Scientist: A helical glutamine on the target, the cyanobacterial heterocyst frequency control protein PatD, lies where the CDR1 and CDR3 loops of this nanobody meet.

The target sequence is: MLPLSKRQEYQEFQQALEQLHSRIDATDLEIVAIKAAFQDVKQLFTSQIANLSAEEIAPDNASRWQSIQTEIHKQMRLLETEMLRLQAARSSATSKARASGISDRLKILIQYCEALL

The starting nanobody is: QVQLVESGGGLVQAGGSLRLSCAASGRTSTISIMGWFRQAPGKEREFVAAINLSDGSTYYADSVKGRFTISRDNAKNTVYLQMNSLKPEDTAVYYCAAKLTAETDPADADMYLYWGQGTQVTVSS

Predicted structure:
């Protein structure tokens, strides 16, 4: 179990991911709102998640925490690339296809957050 | 989330065979790898086998290669472990596990987020 301060940070990050996920799953893709929700996710990741250390994590949990944290970093890099590709889409069909991939990415990130909480 | 339910364990004579099943339910679309681990009394949990649900690639611990076969039925969200030529040292609780990424070592238990309750396999001499 994570310390309270780390738990609060992952909870806020998960909430931002869920807000973005609901916009990505929406019938009509509102690109401006999606971009704004993604900026919120990036800001929380950079300011609250990316630089967390293993300090205060019980030794039995530190290795698992580090492995999942490394995966979250990788998934965020992939998400950023996919978000740029969504913004560049020129047709409704391309937008929906790229949004579907982003939806799967967000589910993965949310499941990693759940695993740490 | 994801629930995993094992079945097929039991008592078998040395040289015999068993087939374990693991059914996954819930949010399964994000699962990339399903695998089997085992733990004998007084021993560390060890990797047995894993399968990539997308491309069918398989991974085995050296101790079971040639005797155990992992397979999948994606329509049923189920993986199977066919265990042949069983030995007393195969006696253990067998756990099904699932992980979200295919890019990490399939033998690294830390990356498996979901675990079944385990099924006992006992091989008598």
């Amino acid at each position: 179990m994570l310390p309270l301060s780390k738990r609060q940070e992952y909870q806020e990050f998960q909430q931002a991911l869920e807000q973005l996920h609901s916009r990505i799953d929406a019938t009509d893709l509102e690109i401006v709102a999606i971009k704004a929700a993604f900026q919120d996710v990036k800001q929380l990741f950079t300011s609250q998640i990316a630089n967390l250390s293993a300090e205060e994590i019980a030794p039995d949990n530190a290795s698992r925490w580090q492995s999942i944290q490394t995966e979250i970093h990788k998934q965020m890099r992939l998400l950023e690339t996919e978000m740029l590709r969504l913004q560049a889409a020129r047709s409704s069909a391309t937008s929906k296809a790229r949004a579907s991939g982003i939806s799967d990415r967000l589910k993965i990130l949310i499941q990693y957050c759940e695993a740490l909480l | 989330q994801v629930q995993l339910v094992e079945s097929g364990g039991g008592l078998v004579q040395a040289g015999g065979s068993l087939r374990l099943s693991c059914a996954a339910s819930g949010r399964t679309s994000t699962i990339s790898i399903m695998g089997w681990f085992r733990q004998a009394p007084g021993k560390e949990r060890e990797f047995v086998a894993a399968i990539n649900l997308s491309d069918g690639s398989t991974y085995y611990a050296d101790s079971v290669k040639g005797r155990f076969t992992i397979s999948r039925d994606n329509a049923k969200n189920t993986v199977y472990l066919q265990m042949n030529s069983l030995k007393p040292e195969d006696t253990a609780v067998y756990y099904c596990a699932a992980k979200l990424t295919a890019e990490t070592d399939p033998a690294d238990a830390d990356m498996y987020l979901y675990w079944g309750q385990g099924t006992q396999v006992t091989v008598s001499s």

How do they fit together?

Colleague: That residue is target Gln111, numbering sequentially along each chain rather than by an antibody scheme. Binder Arg27, Thr30, Leu100 and Tyr114 all touch it, and CDR3 also reaches a helical stretch running from target Ser63 to Lys74. Every structure and outcome here is a computed picture of the interface, not a laboratory measurement.

Scientist: Binder Met111, in CDR3, rests against target Ser67, Glu71 and Tyr112. What does M111Y do?

Colleague: The mutant ranks worse than the start, so methionine stays. No reliable pose emerges, which leaves no contacts to explain the result. A rigid ring may be harder to fit than a flexible chain in this version of the loop.

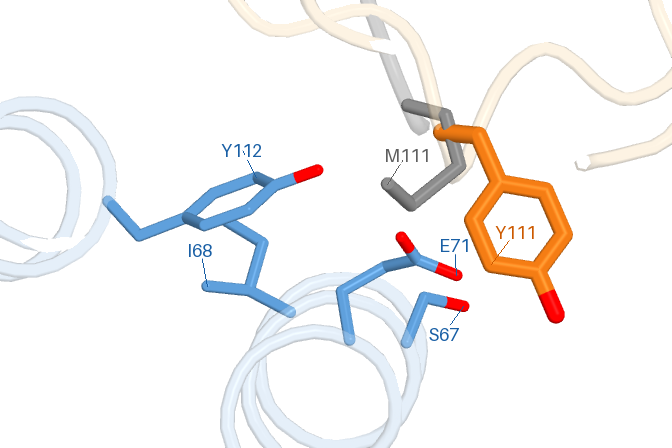
M111Y is shown with the old side chain in gray, the new one in orange, and target Ser67, Ile68, Glu71 and Tyr112 in blue. Here and below, any dashes link polar atoms that lie close in one sampled model; the discussion ignores those that don't recur across predictions.

Scientist: And L113I? That CDR3 leucine contacts target Ile68, Tyr112 and Ala115.

Colleague: Predicted binding is improved, making this the best design so far. Isoleucine keeps target Tyr112 and Ala115 but leaves Ile68. Binder Thr101 also loses target Glu71, and binder Met111 loses target Tyr112. Branching nearer the backbone may suit this nonpolar patch, though the lost contacts hardly explain a gain.

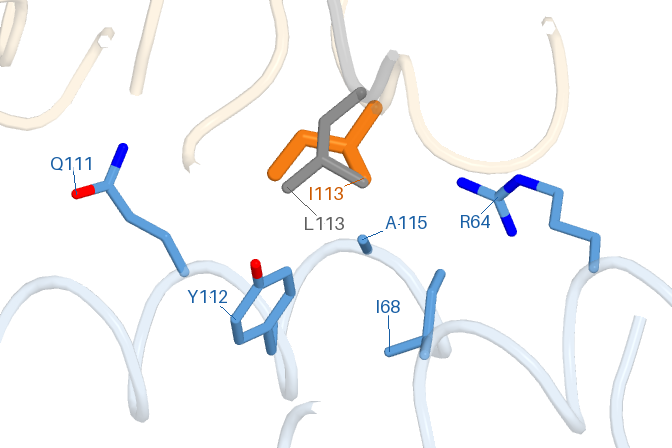
L113I is shown near target Ile68, Tyr112 and Ala115.

Scientist: Consider S29Q+L100Q+T104V+D110E. Binder Ser29 only grazes target Lys107, as binder Thr104 does target Glu71. Binder Leu100 lies against target Ile108 and Tyr112, while binder Asp110 touches target Ser63 and Arg64, hydrogen-bonding to the serine.

Colleague: That mutant underperforms badly in silico and is dropped. It cannot be placed on the target with confidence. Putting polar glutamine against nonpolar side chains could be costly, as could lengthening the aspartate, but no single mutation can be blamed.

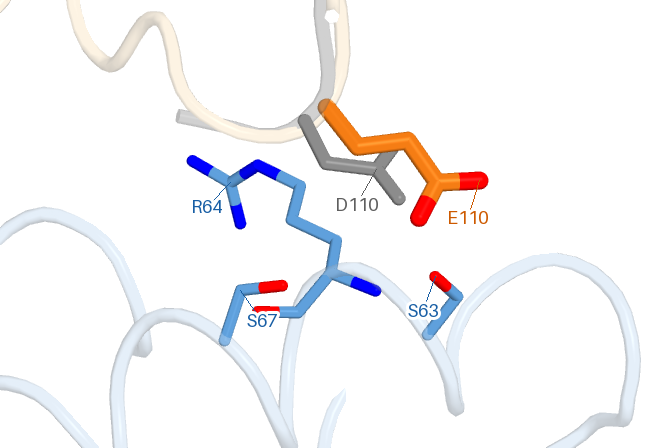
D110E is shown near target Ser63, Arg64 and Ser67, with the mutant laid onto the earlier design's pose.

Scientist: What about L100V alone, shortening the CDR3 leucine that touches target Ile108 and Tyr112?

Colleague: It is predicted to destabilize the complex, so leucine remains. Valine reaches both partners, and binder Glu103, Met111 and Tyr114 gain packing against target Lys74, Tyr112 and Gln111, respectively. The contacts don't account for the decline.

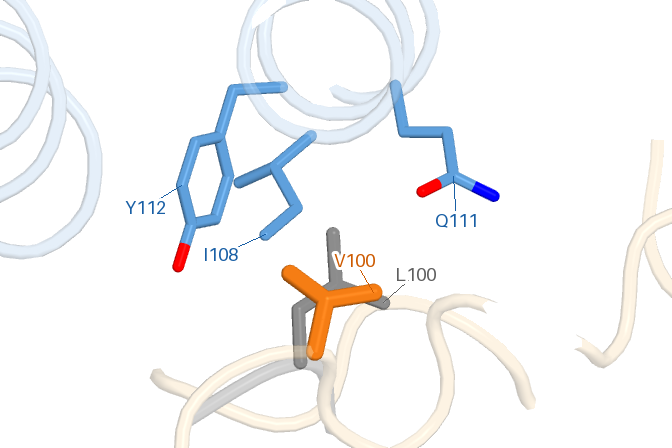
L100V appears beside target Ile108, Gln111 and Tyr112.

Scientist: In CDR1, binder Thr30 nestles against target Lys107, Ile108 and Gln111, with a hydrogen bond to the glutamine. How does T30W fare?

Colleague: Predicted binding is sharply reduced, and the mutation is discarded. There is no dependable pose to inspect. Tryptophan is probably too bulky so close to the helix, and it removes the threonine's hydroxyl.

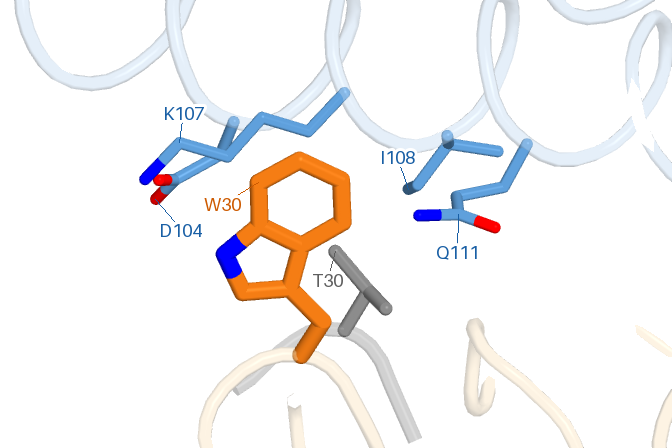
T30W is shown with target Asp104, Lys107, Ile108 and Gln111.

Scientist: And T30S, replacing the same threonine and its contacts?

Colleague: This ranks worse, so threonine is kept. Serine preserves the hydrogen bond to target Gln111 but loses the packing. That suggests threonine's methyl group is useful while the residue lies against target Lys107 and Ile108.

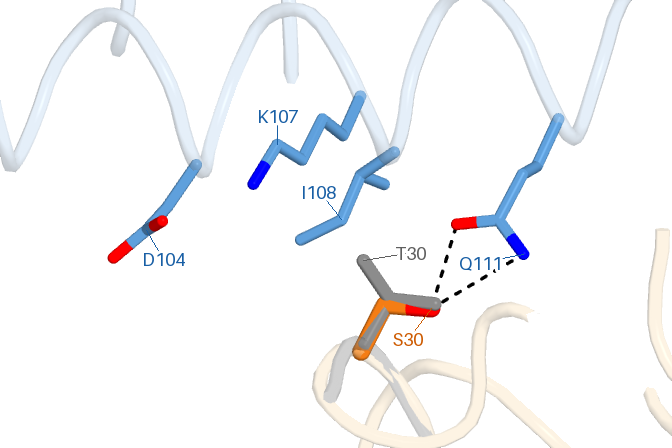
T30S is shown with target Asp104, Lys107, Ile108 and Gln111.

Scientist: Take L100V+D110N+I113L+Y114N, all in CDR3. Beforehand, binder Leu100 touches target Ile108 and Tyr112, binder Asp110 meets target Ser63 and Arg64, binder Ile113 covers target Tyr112 and Ala115, and binder Tyr114 hydrogen-bonds to target Gln111.

Colleague: The combination outperforms the best design so far in silico, and all four mutations carry forward. Binder Asn110 hydrogen-bonds to target Ser63, including its backbone, and to Ser67, while resting against Arg64 and Ser67. Binder Val100 touches target Ile108, Gln111 and Tyr112, and the restored Leu113 touches target Gln111, Tyr112 and Ala115. Binder Asn114 has no lasting partner.

Elsewhere, binder Glu103 gains a hydrogen bond to target Gln75 and a salt bridge with target Arg105. Binder Met111 regains target Tyr112, while binder Thr30 leaves target Lys107 and Ile108. Unlike aspartate, asparagine both donates and accepts hydrogen bonds, which may suit the serines, but the credit belongs to the whole set. It even includes L100V, which ranks worse alone.

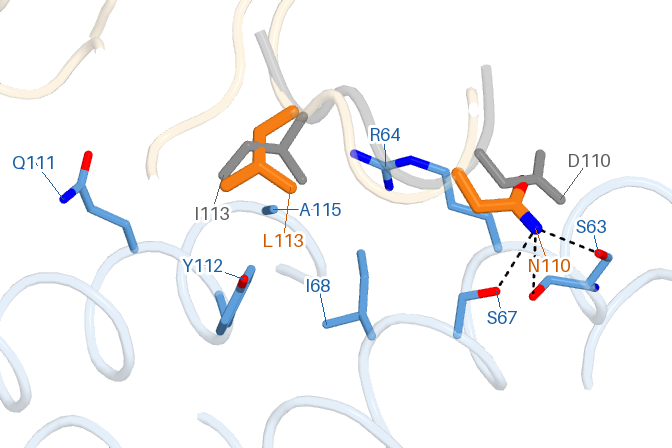
I113L and D110N are shown with target Ser63, Arg64, Ser67, Gln111, Tyr112 and Ala115.

Scientist: Binder Val100 now sits against target Ile108, Gln111 and Tyr112. What happens with V100G?

Colleague: It ranks far worse, and valine stays. Glycine only brushes target Gln111. CDR1 suffers too: binder Arg27 loses its salt bridge with target Glu114, and binder Thr30 loses its hydrogen bond and packing with target Gln111. The side chain at binder position 100 may therefore help seat both loops.

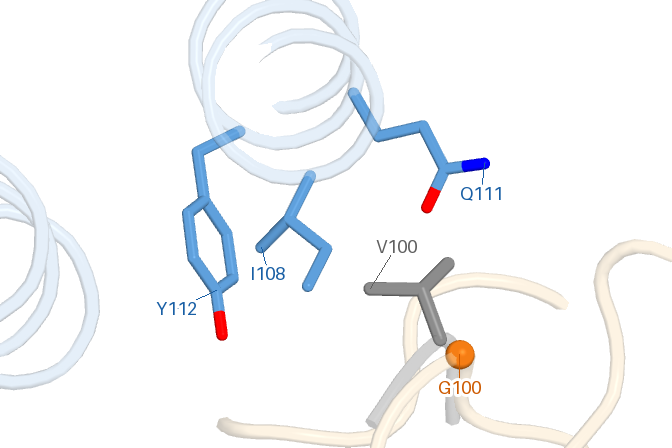
V100G appears beside target Ile108, Gln111 and Tyr112.

Scientist: How about L113M, where the binder's leucine meets target Gln111, Tyr112 and Ala115?

Colleague: Predicted binding is reduced, so leucine is retained. Methionine keeps target Tyr112 and Ala115 but trades Gln111 for Ile68, and binder Thr104 picks up target Glu71. A branched side chain may fit this patch more snugly than a long, flexible one.

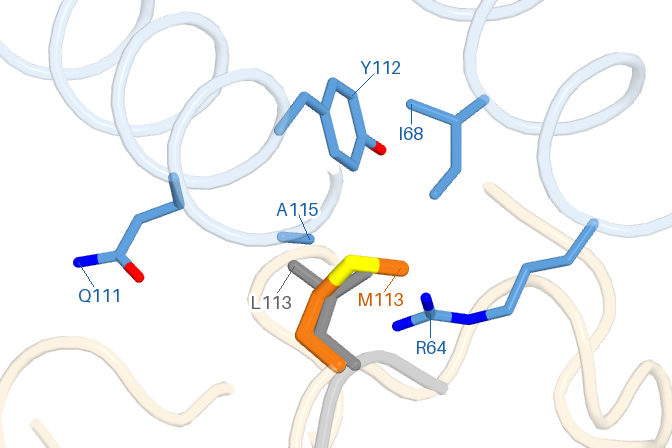
L113M is shown near target Ile68, Gln111, Tyr112 and Ala115.

Scientist: What does M111Y do in the present loop? Binder Met111 touches target Ser67, Glu71 and Tyr112, as it does in the starting design.

Colleague: Here it is predicted to stabilize the complex, giving a new best design so far. Tyrosine lies against target Ser67 and Glu71, without Tyr112. Binder Thr104 gains packing with target Glu71, and binder Glu103 is no longer close to that like charge, so reduced repulsion may contribute. Since the same mutation ranks worse in the starting design, the other CDR3 changes probably let the loop accommodate the ring.

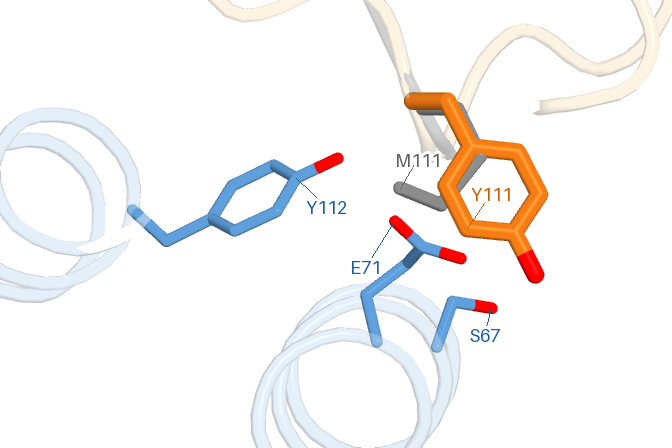
M111Y is shown with target Ser67, Glu71 and Tyr112.

Scientist: Binder Thr104, in CDR3, now leans on target Glu71. What comes of T104I?

Colleague: The mutant underperforms by a wide margin in silico and is set aside. Isoleucine still touches target Glu71, and binder Thr30 regains target Lys107. However, binder Glu103 exchanges target Gln75 and Arg105 for a salt bridge with Lys74. A larger, wholly nonpolar side chain beside a carboxylate may shift the loop away from better polar partners.

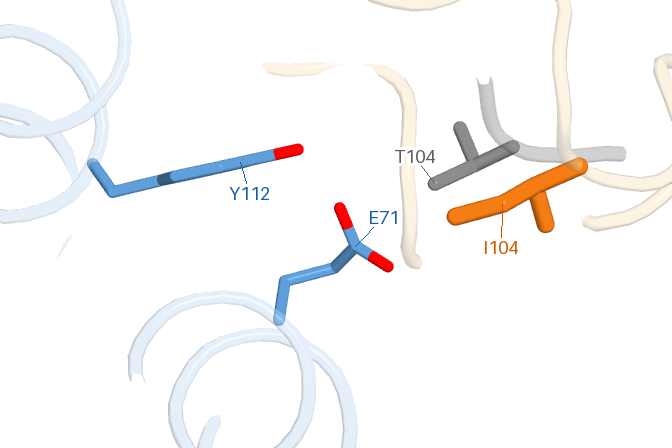
T104I appears near target Glu71 and Tyr112.

Scientist: And V100S? In this design the binder's valine contacts target Ile108 and Gln111.

Colleague: Predicted binding is greatly reduced, so valine holds its place. Serine hydrogen-bonds to target Gln111 but gives up Ile108. As with glycine, binder Arg27 loses target Glu114 and binder Thr30 loses target Gln111. A new hydrogen bond apparently cannot replace nonpolar bulk here.

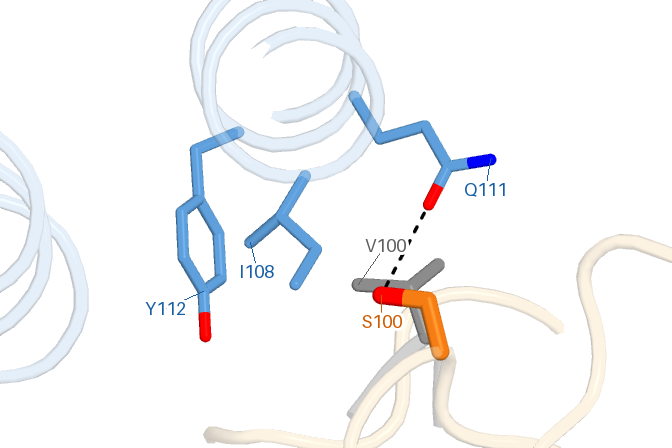
V100S is shown beside target Ile108, Gln111 and Tyr112.

Scientist: Binder Asn110 hydrogen-bonds to target Ser63 and Ser67 and lies against Arg64 and Ser67. What is the effect of N110E?

Colleague: It is predicted to destabilize the complex severely and is not kept. The mutant has no trustworthy pose, so any reason is tentative. Glutamate could in principle pair with target Arg64, but it is longer than asparagine and its side chain cannot donate hydrogen bonds, which may spoil the fit to the serines.

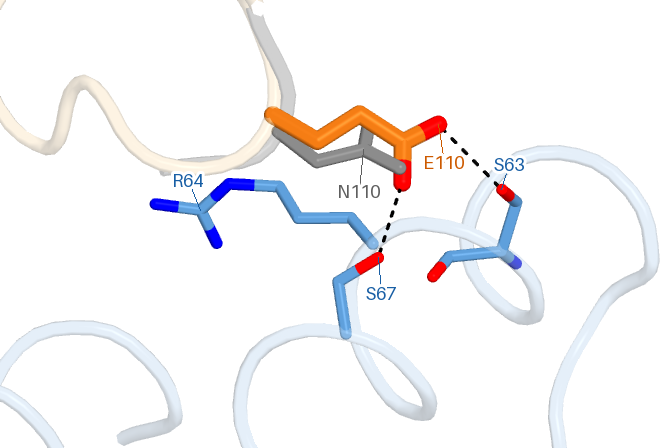
N110E is shown with target Ser63, Arg64 and Ser67.

Scientist: What about T30S in this background, where binder Thr30 hydrogen-bonds to and rests against target Gln111?

Colleague: Predicted binding is essentially unchanged, and the design keeps threonine. Serine retains the hydrogen bond, while binder Arg27 gains packing against the same glutamine. With target Lys107 and Ile108 already out of contact, the methyl group probably matters less than before.

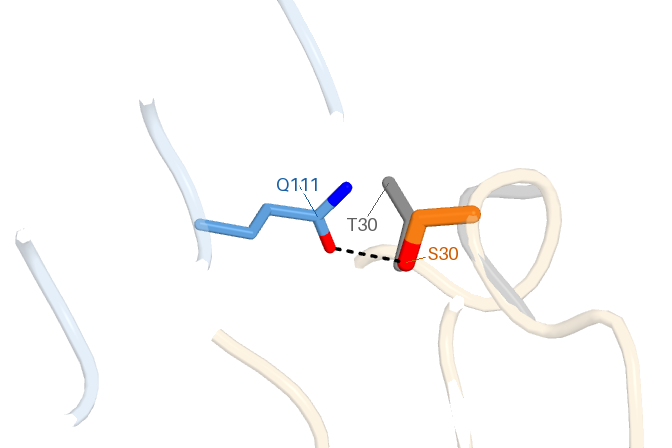
T30S appears next to target Gln111.

Scientist: How does V100T compare, replacing the binder valine that touches target Ile108 and Gln111?

Colleague: It ranks worse, so valine remains. Threonine keeps the contact with target Ile108 and hydrogen-bonds to Gln111. Its valine-like shape may explain why the setback is smaller than with serine or glycine, while its hydroxyl seems less suitable here than a methyl group.

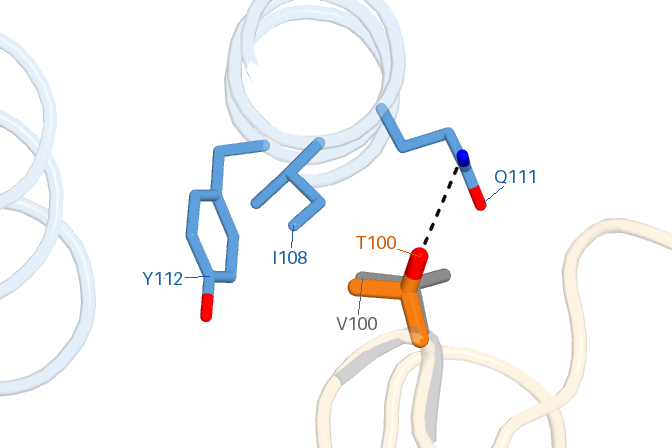
V100T is shown beside target Ile108, Gln111 and Tyr112.

Scientist: Which design is best overall?

Colleague: The one carrying L100V+D110N+M111Y+Y114N, with binder position 113 back at leucine. It ranks far better than the start, and its predicted interface is moderately confident.

Its sequence is: QVQLVESGGGLVQAGGSLRLSCAASGRTSTISIMGWFRQAPGKEREFVAAINLSDGSTYYADSVKGRFTISRDNAKNTVYLQMNSLKPEDTAVYYCAAKVTAETDPADANYYLNWGQGTQVTVSS

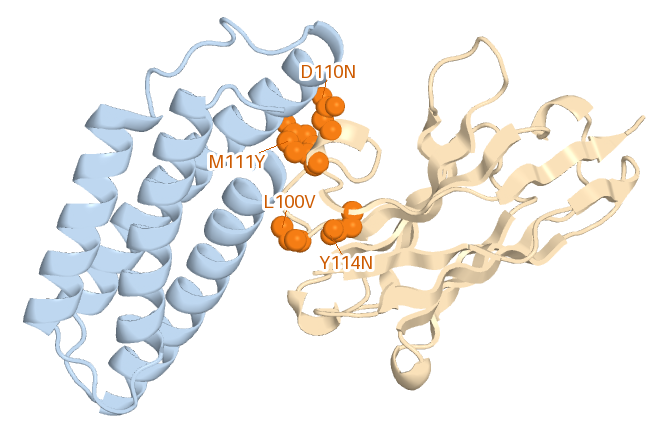
The final complex is shown with the target in pale blue, the binder in pale orange, and side chains that differ from the start as orange spheres.

Scientist: So what does this target want from a binder?

Colleague: The predictions favor branched, nonpolar side chains around target Gln111: binder position 100 against target Ile108, and binder position 113 against target Tyr112 and Ala115. In CDR1, they favor a small hydroxyl-bearing residue at 30 to hydrogen-bond with that glutamine, alongside binder Arg27 paired with target Glu114.

Along the other helical stretch, the best-ranked binder offers a short amide at 110 to target Ser63 and Ser67, though its gain is seen only in combination. Tyrosine at binder position 111 is favored against target Ser67 and Glu71 only in the altered loop. Binder Thr104 also meets target Glu71, with binder Glu103 reaching target Gln75 and Arg105.

On the binder, the predictions argue against tryptophan at 30, tiny or polar residues at 100, isoleucine at 104, glutamate at 110 and methionine at 113.